The target is a metalloregulator ArsR/SmtB family transcription factor from Pelagibacterium.

Target sequence: MIRKTLMLSGTQLNSLAEVFRLLGDPNRLRIVMYCMDDPKSVGNIAEKLGLSQTLVSQHLRLLRGARIVVGKRQAKNVFYSVADDHVGGMIVDMVTRVKEGALLVDDVKIRVRPI

Starting minibinder sequence: PPASEEEIERIVRRLEEVLKEVGRPISRITRRIAAYMVRREFERNPNATAEEVFEEVKRKFEPFLDVKEELRQ

However plausible they look, the structures and binding effects described here are computed predictions, not measurements.

## Round 1: R to K at position 32

What happens to binding when the binder changes from R to K at position 32? It likely goes down, so the starting design remains the baseline, the best design so far. R32, on the binder's second helix, forms a salt bridge with target D85 and a hydrogen bond to the backbone of target V82. Lysine keeps the positive charge but only grazes D85, suggesting that arginine's reach and branched, hydrogen-bonding tip matter.

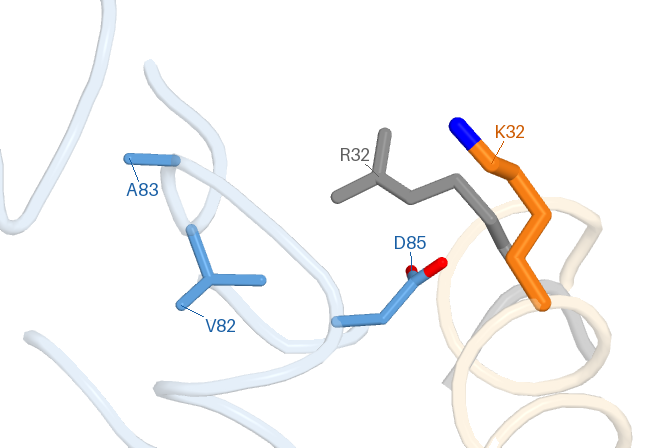
R to K at binder position 32, with the old side chain in gray, the new one in orange, and target V82, A83 and D85 in blue. Dashes in these pictures mark polar contacts in a single prediction; the text counts only contacts that most of the models share.

## Round 2: R to E at position 32

How does R to E at position 32 affect recognition of the target? Predicted recognition suffers badly, and R32 stays. Glutamate loses the same bonds as lysine and also puts a negative charge near target D85, which probably explains the larger drop. A new contact between binder I29 and target P39 does not compensate.

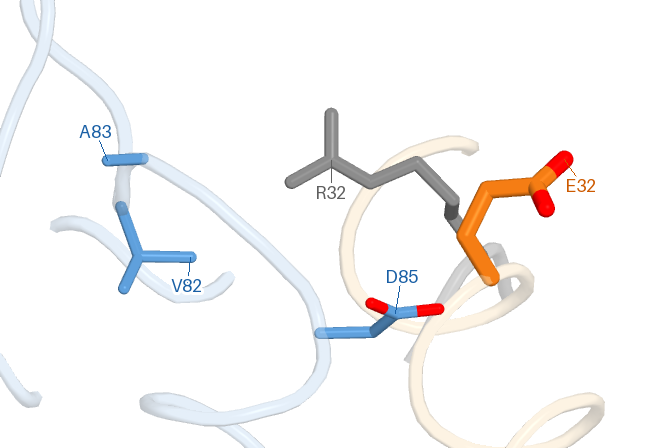
R to E at position 32, beside target V82, A83 and D85.

## Round 3: F to M at position 64

Would you expect F to M at position 64 to help the binder engage? No, it is predicted to hinder engagement severely, so the baseline stands. From the third helix, both side chains touch a hydrophobic patch of target M33, M36, V92 and V95, but a rigid ring may fill it better than a flexible chain. Elsewhere, binder S27 loses its hydrogen bonds to target D37 and D38.

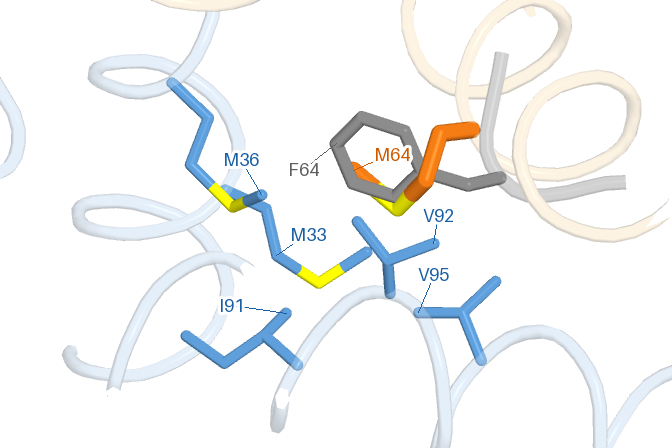
F to M at position 64, with target M33, M36, I91, V92 and V95.

## Round 4: I to V at position 33

What does I to V at position 33 do to binding? It likely falls sharply, and I33 is kept. Both versions of this second-helix residue rest against target M36 and G88, so the contacts alone do not explain the drop. Valine, one carbon smaller, may fit less snugly.

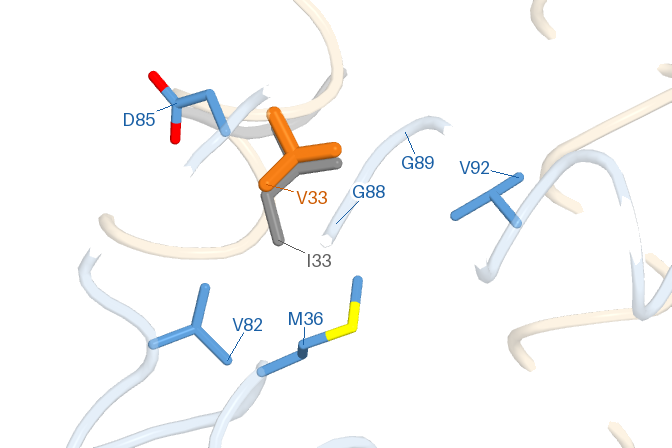
I to V at position 33, among target residues including M36 and G88.

## Round 5: S to A at position 27

How well does the binder recognise its target after S to A at position 27? Less well, by prediction, so serine stays. This loop residue hydrogen-bonds to target D37 and the backbone of target D38. Alanine still touches both but has no hydroxyl to make those bonds, a likely reason for the loss.

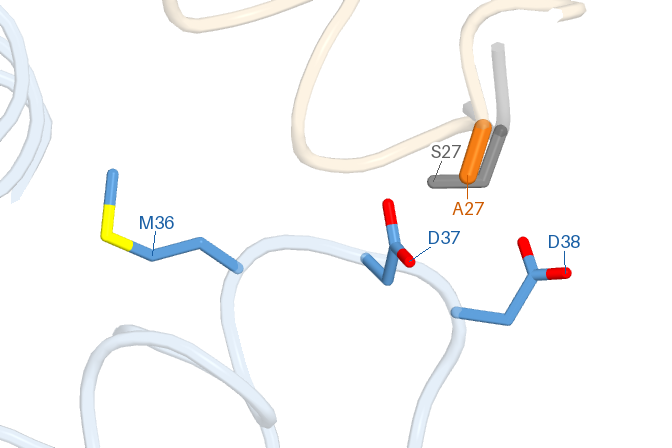
S to A at position 27, near target M36, D37 and D38.

## Round 6: R to F at position 72

Should R to F at position 72 help engagement? Yes, predicted binding improves, and F72 joins the baseline. In the binder's tail, R72 sits against target K48, bringing two positive charges together. Phenylalanine nestles among target M33, Y34, K48 and L49, and its backbone hydrogen-bonds to K48. Less repulsion and more hydrophobic burial seem to outweigh the contacts that binder V67 and L71 give up.

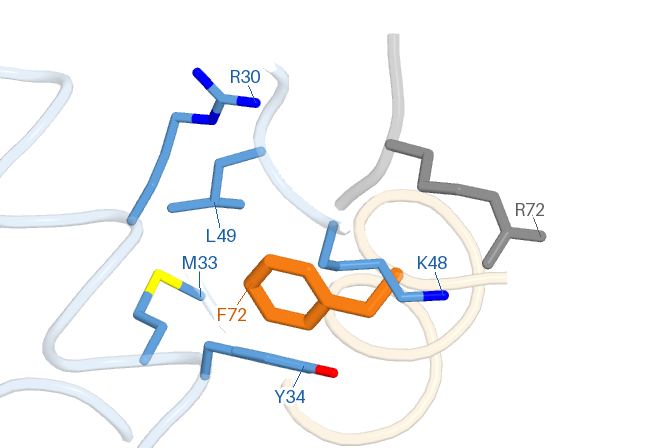
R to F at position 72, with the old binder overlaid on the new pose beside target R30, M33, Y34, K48 and L49.

## Round 7: I to N at position 29

What happens with I to N at position 29? Binding likely weakens relative to the new baseline, and the mutation is dropped. I29, on the second helix, lies against target M36, D37 and S81. Asparagine exchanges those contacts for a hydrogen bond to the D37 backbone, apparently too little to repay the lost packing.

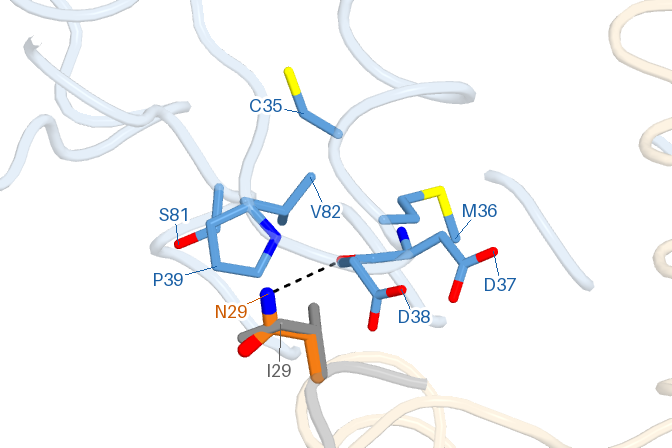
I to N at position 29, with target residues including M36, D37 and S81.

## Round 8: I to Y at position 29

What does I to Y at position 29 mean for recognition? It is expected to suffer greatly, leaving the baseline unchanged. Tyrosine still meets target D37 and S81 and reaches P39, but loses M36. The bulky ring may be unable to settle where isoleucine does.

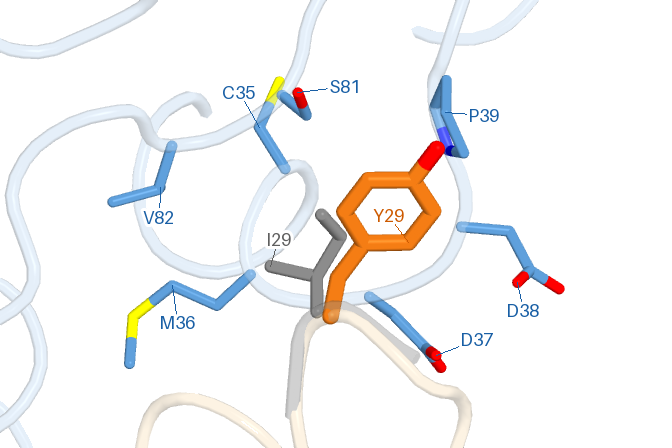
I to Y at position 29, with target residues including M36, D37, P39 and S81.

## Round 9: P to I at position 63

Would P to I at position 63 help the binder engage? Yes, it is predicted to help, and I63 is carried forward alongside F72. Both proline and isoleucine contact target T96 and K99. Proline cannot donate a backbone hydrogen bond, so replacing it may steady the third helix. Contacts also appear between binder K60 and target T96, and between binder F72 and target R30.

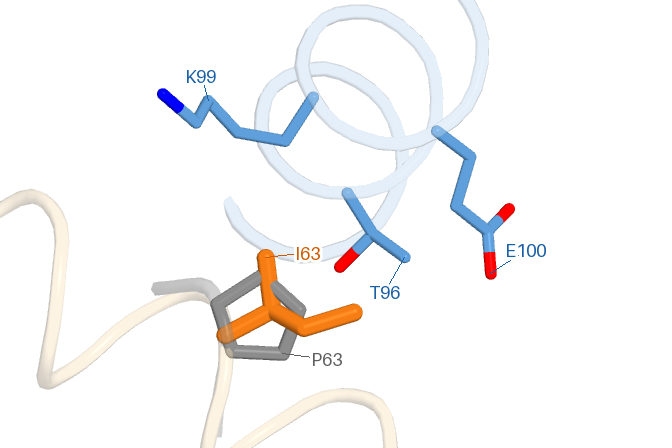
P to I at position 63, beside target T96, K99 and E100.

## Round 10: I to L at position 29

Where does binding go with I to L at position 29? Likely down, so I29 remains. Leucine keeps target M36 and D37 but swaps S81 for V82. Meanwhile, hydrogen bonds from binder S27 to target D37 and from binder R32 to target V82 disappear. Since leucine and isoleucine are the same size, the placement of the branch seems to matter.

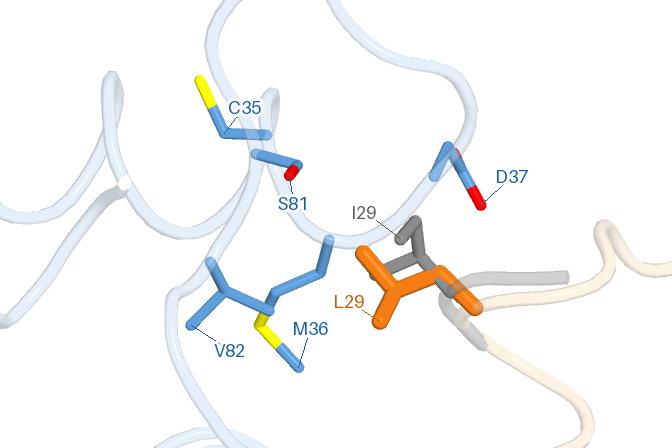
I to L at position 29, near target C35, M36, D37, S81 and V82.

## Round 11: K to Q at position 68

How does recognition respond to K to Q at position 68? It looks essentially the same in the prediction, and the baseline keeps K68. On the third helix, a salt bridge to target D37 gives way to a hydrogen bond with the backbone of target M33. Binder I29 also loses touch with D37, yet the trade appears roughly even.

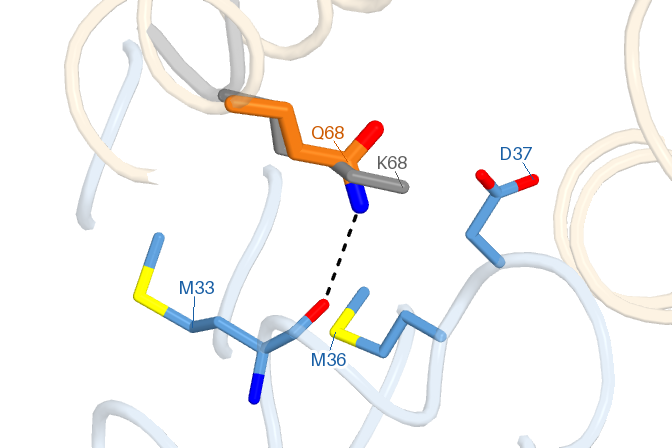
K to Q at position 68, with target M33, M36 and D37.

## Round 12: K to F at position 60

Would you expect K to F at position 60 to aid engagement? No, computed binding is far weaker, and lysine stays. From the third helix, phenylalanine preserves the contacts with target T96 and leans on target V92 and D93, but the salt bridge to D93 is gone. Covering an acid with a nonpolar ring is probably costly.

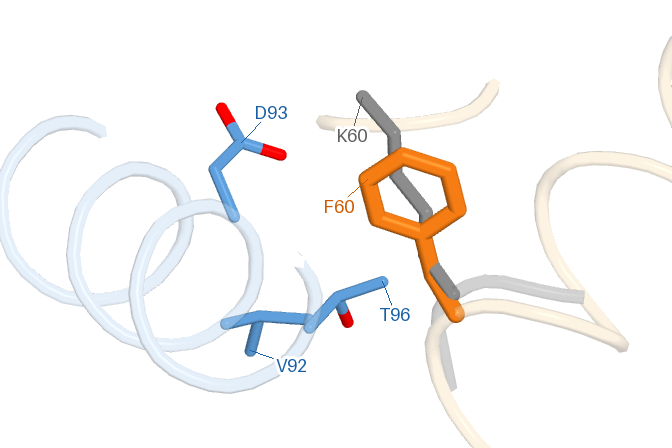
K to F at position 60, beside target V92, D93 and T96.

## Round 13: Y to R at position 36

What becomes of binding after Y to R at position 36? It likely declines, so the baseline holds. Y36, on the second helix, covers target D85, H86 and G89. Arginine gains a salt bridge to D85 and a hydrogen bond to H86 but leaves G89. Binder R32 loses its own bridge to D85, suggesting that the two arginines compete for one partner.

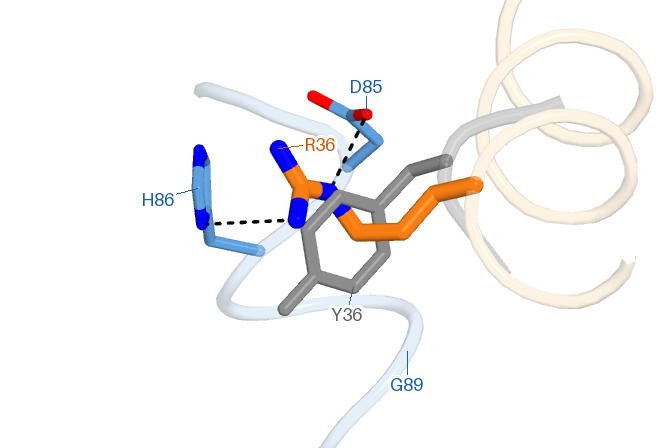
Y to R at position 36, with target D85, H86 and G89.

## Round 14: Y to H at position 36

What effect does Y to H at position 36 have on recognition? Little is predicted to change, and Y36 stays. Histidine's smaller ring still lies against target D85 and H86, though it misses G89. That last contact may therefore be dispensable.

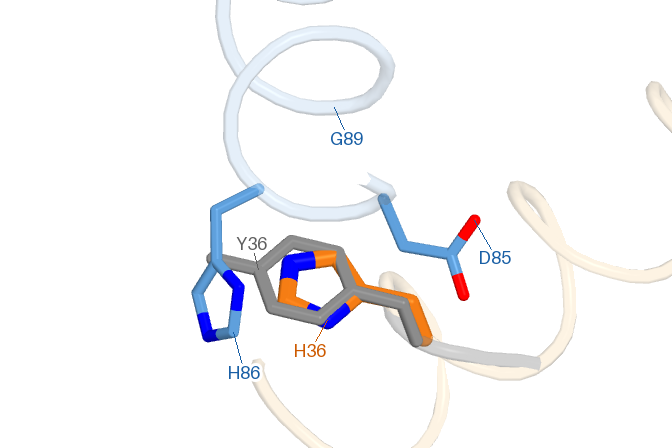
Y to H at position 36, beside target D85, H86 and G89.

## Round 15: N to G at position 47

Could N to G at position 47 help engagement? No, modelled engagement seems unaffected, and the mutation is not kept. Neither residue makes a lasting contact with the target from this loop, which fits a neutral result.

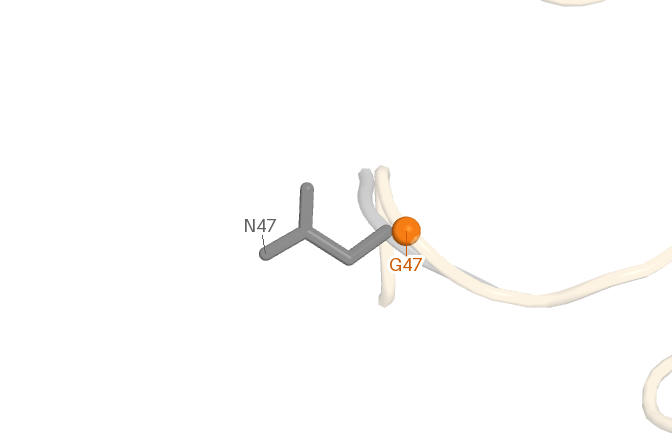
N to G at position 47, with no target residue near enough to draw.

## Round 16: T to I at position 30

What happens to binding with T to I at position 30? It likely stays put, as does the baseline. On the second helix, threonine's hydrogen bond to the backbone of target M36 becomes a packing contact with that residue. Binder K68 also gains a hydrogen bond to the backbone of target M33, so gains and losses may cancel.

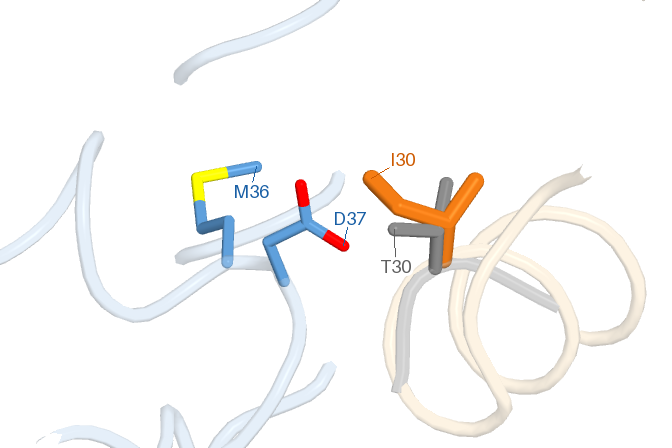
T to I at position 30, near target M36 and D37.

## Round 17: I to V at position 63

How is recognition affected by I to V at position 63? It is predicted to be about the same, so I63 is retained. Valine also reaches target T96 and K99. This fits the idea that the earlier gain here owes more to removing proline than to isoleucine's exact size.

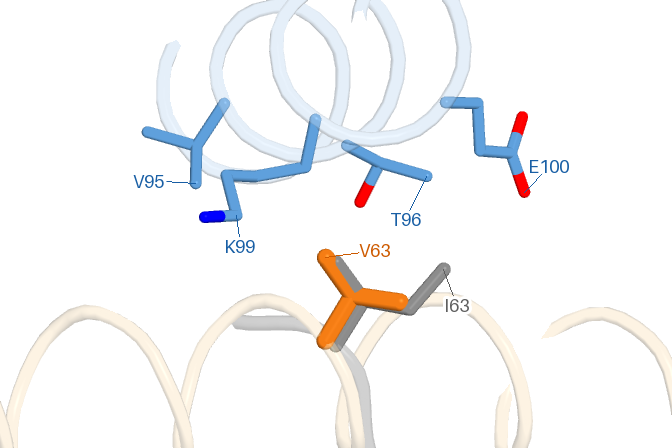
I to V at position 63, with target V95, T96, K99 and E100.

## Round 18: R to K at position 59

Should R to K at position 59 help the binder engage? No, predicted engagement hardly moves, and R59 stays. Either residue forms a salt bridge from the third helix to target E100. Unlike at binder position 32, either positive side chain seems sufficient.

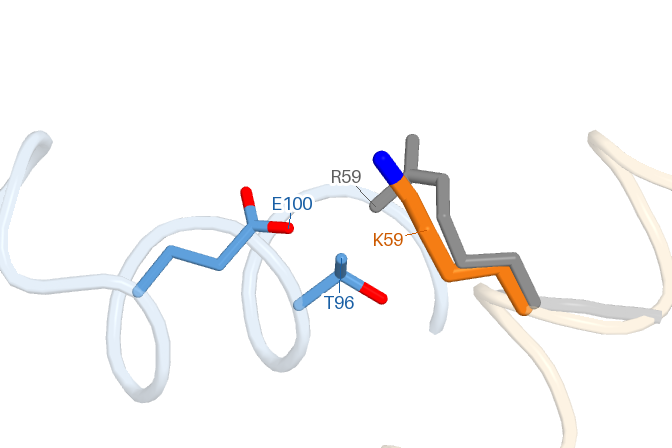
R to K at position 59, beside target T96 and E100.

## What this target wants

The best design combines R to F at position 72 with P to I at position 63. It is predicted to bind far better than the starting design, with a confidently modelled interface.

Final sequence: PPASEEEIERIVRRLEEVLKEVGRPISRITRRIAAYMVRREFERNPNATAEEVFEEVKRKFEIFLDVKEELFQ

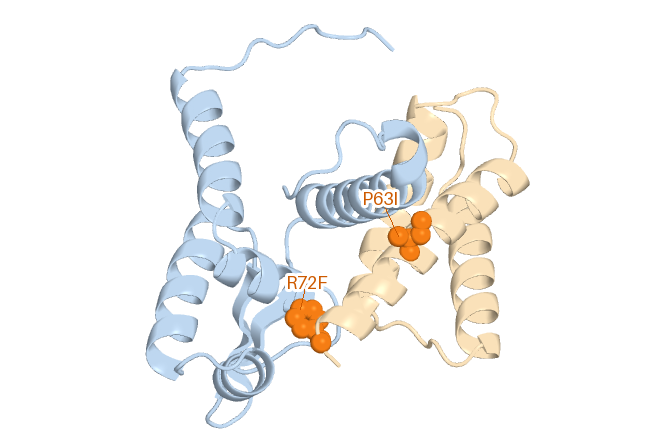
The final complex, with the target in pale blue, the binder in pale orange and the mutated side chains as orange spheres.

The predictions favor a closely fitted hydrophobic core, with binder I29, I33 and F64 gathered around target M36. Even conservative swaps at these positions are best avoided. They also favor phenylalanine over a positive charge at binder position 72, next to target K48, and isoleucine or valine over proline at position 63.

Around that core, the target's acids call for polar partners from the binder: S27 for D37, R32 for D85 and K60 for D93, with arginine or lysine at position 59 for E100. Binder position 36 accepts a tyrosine or histidine ring, and positions 30 and 68 allow some latitude. The predictions argue against shortening R32 or reversing its charge, adding a rival arginine at position 36, or trading the K60 salt bridge for nonpolar bulk.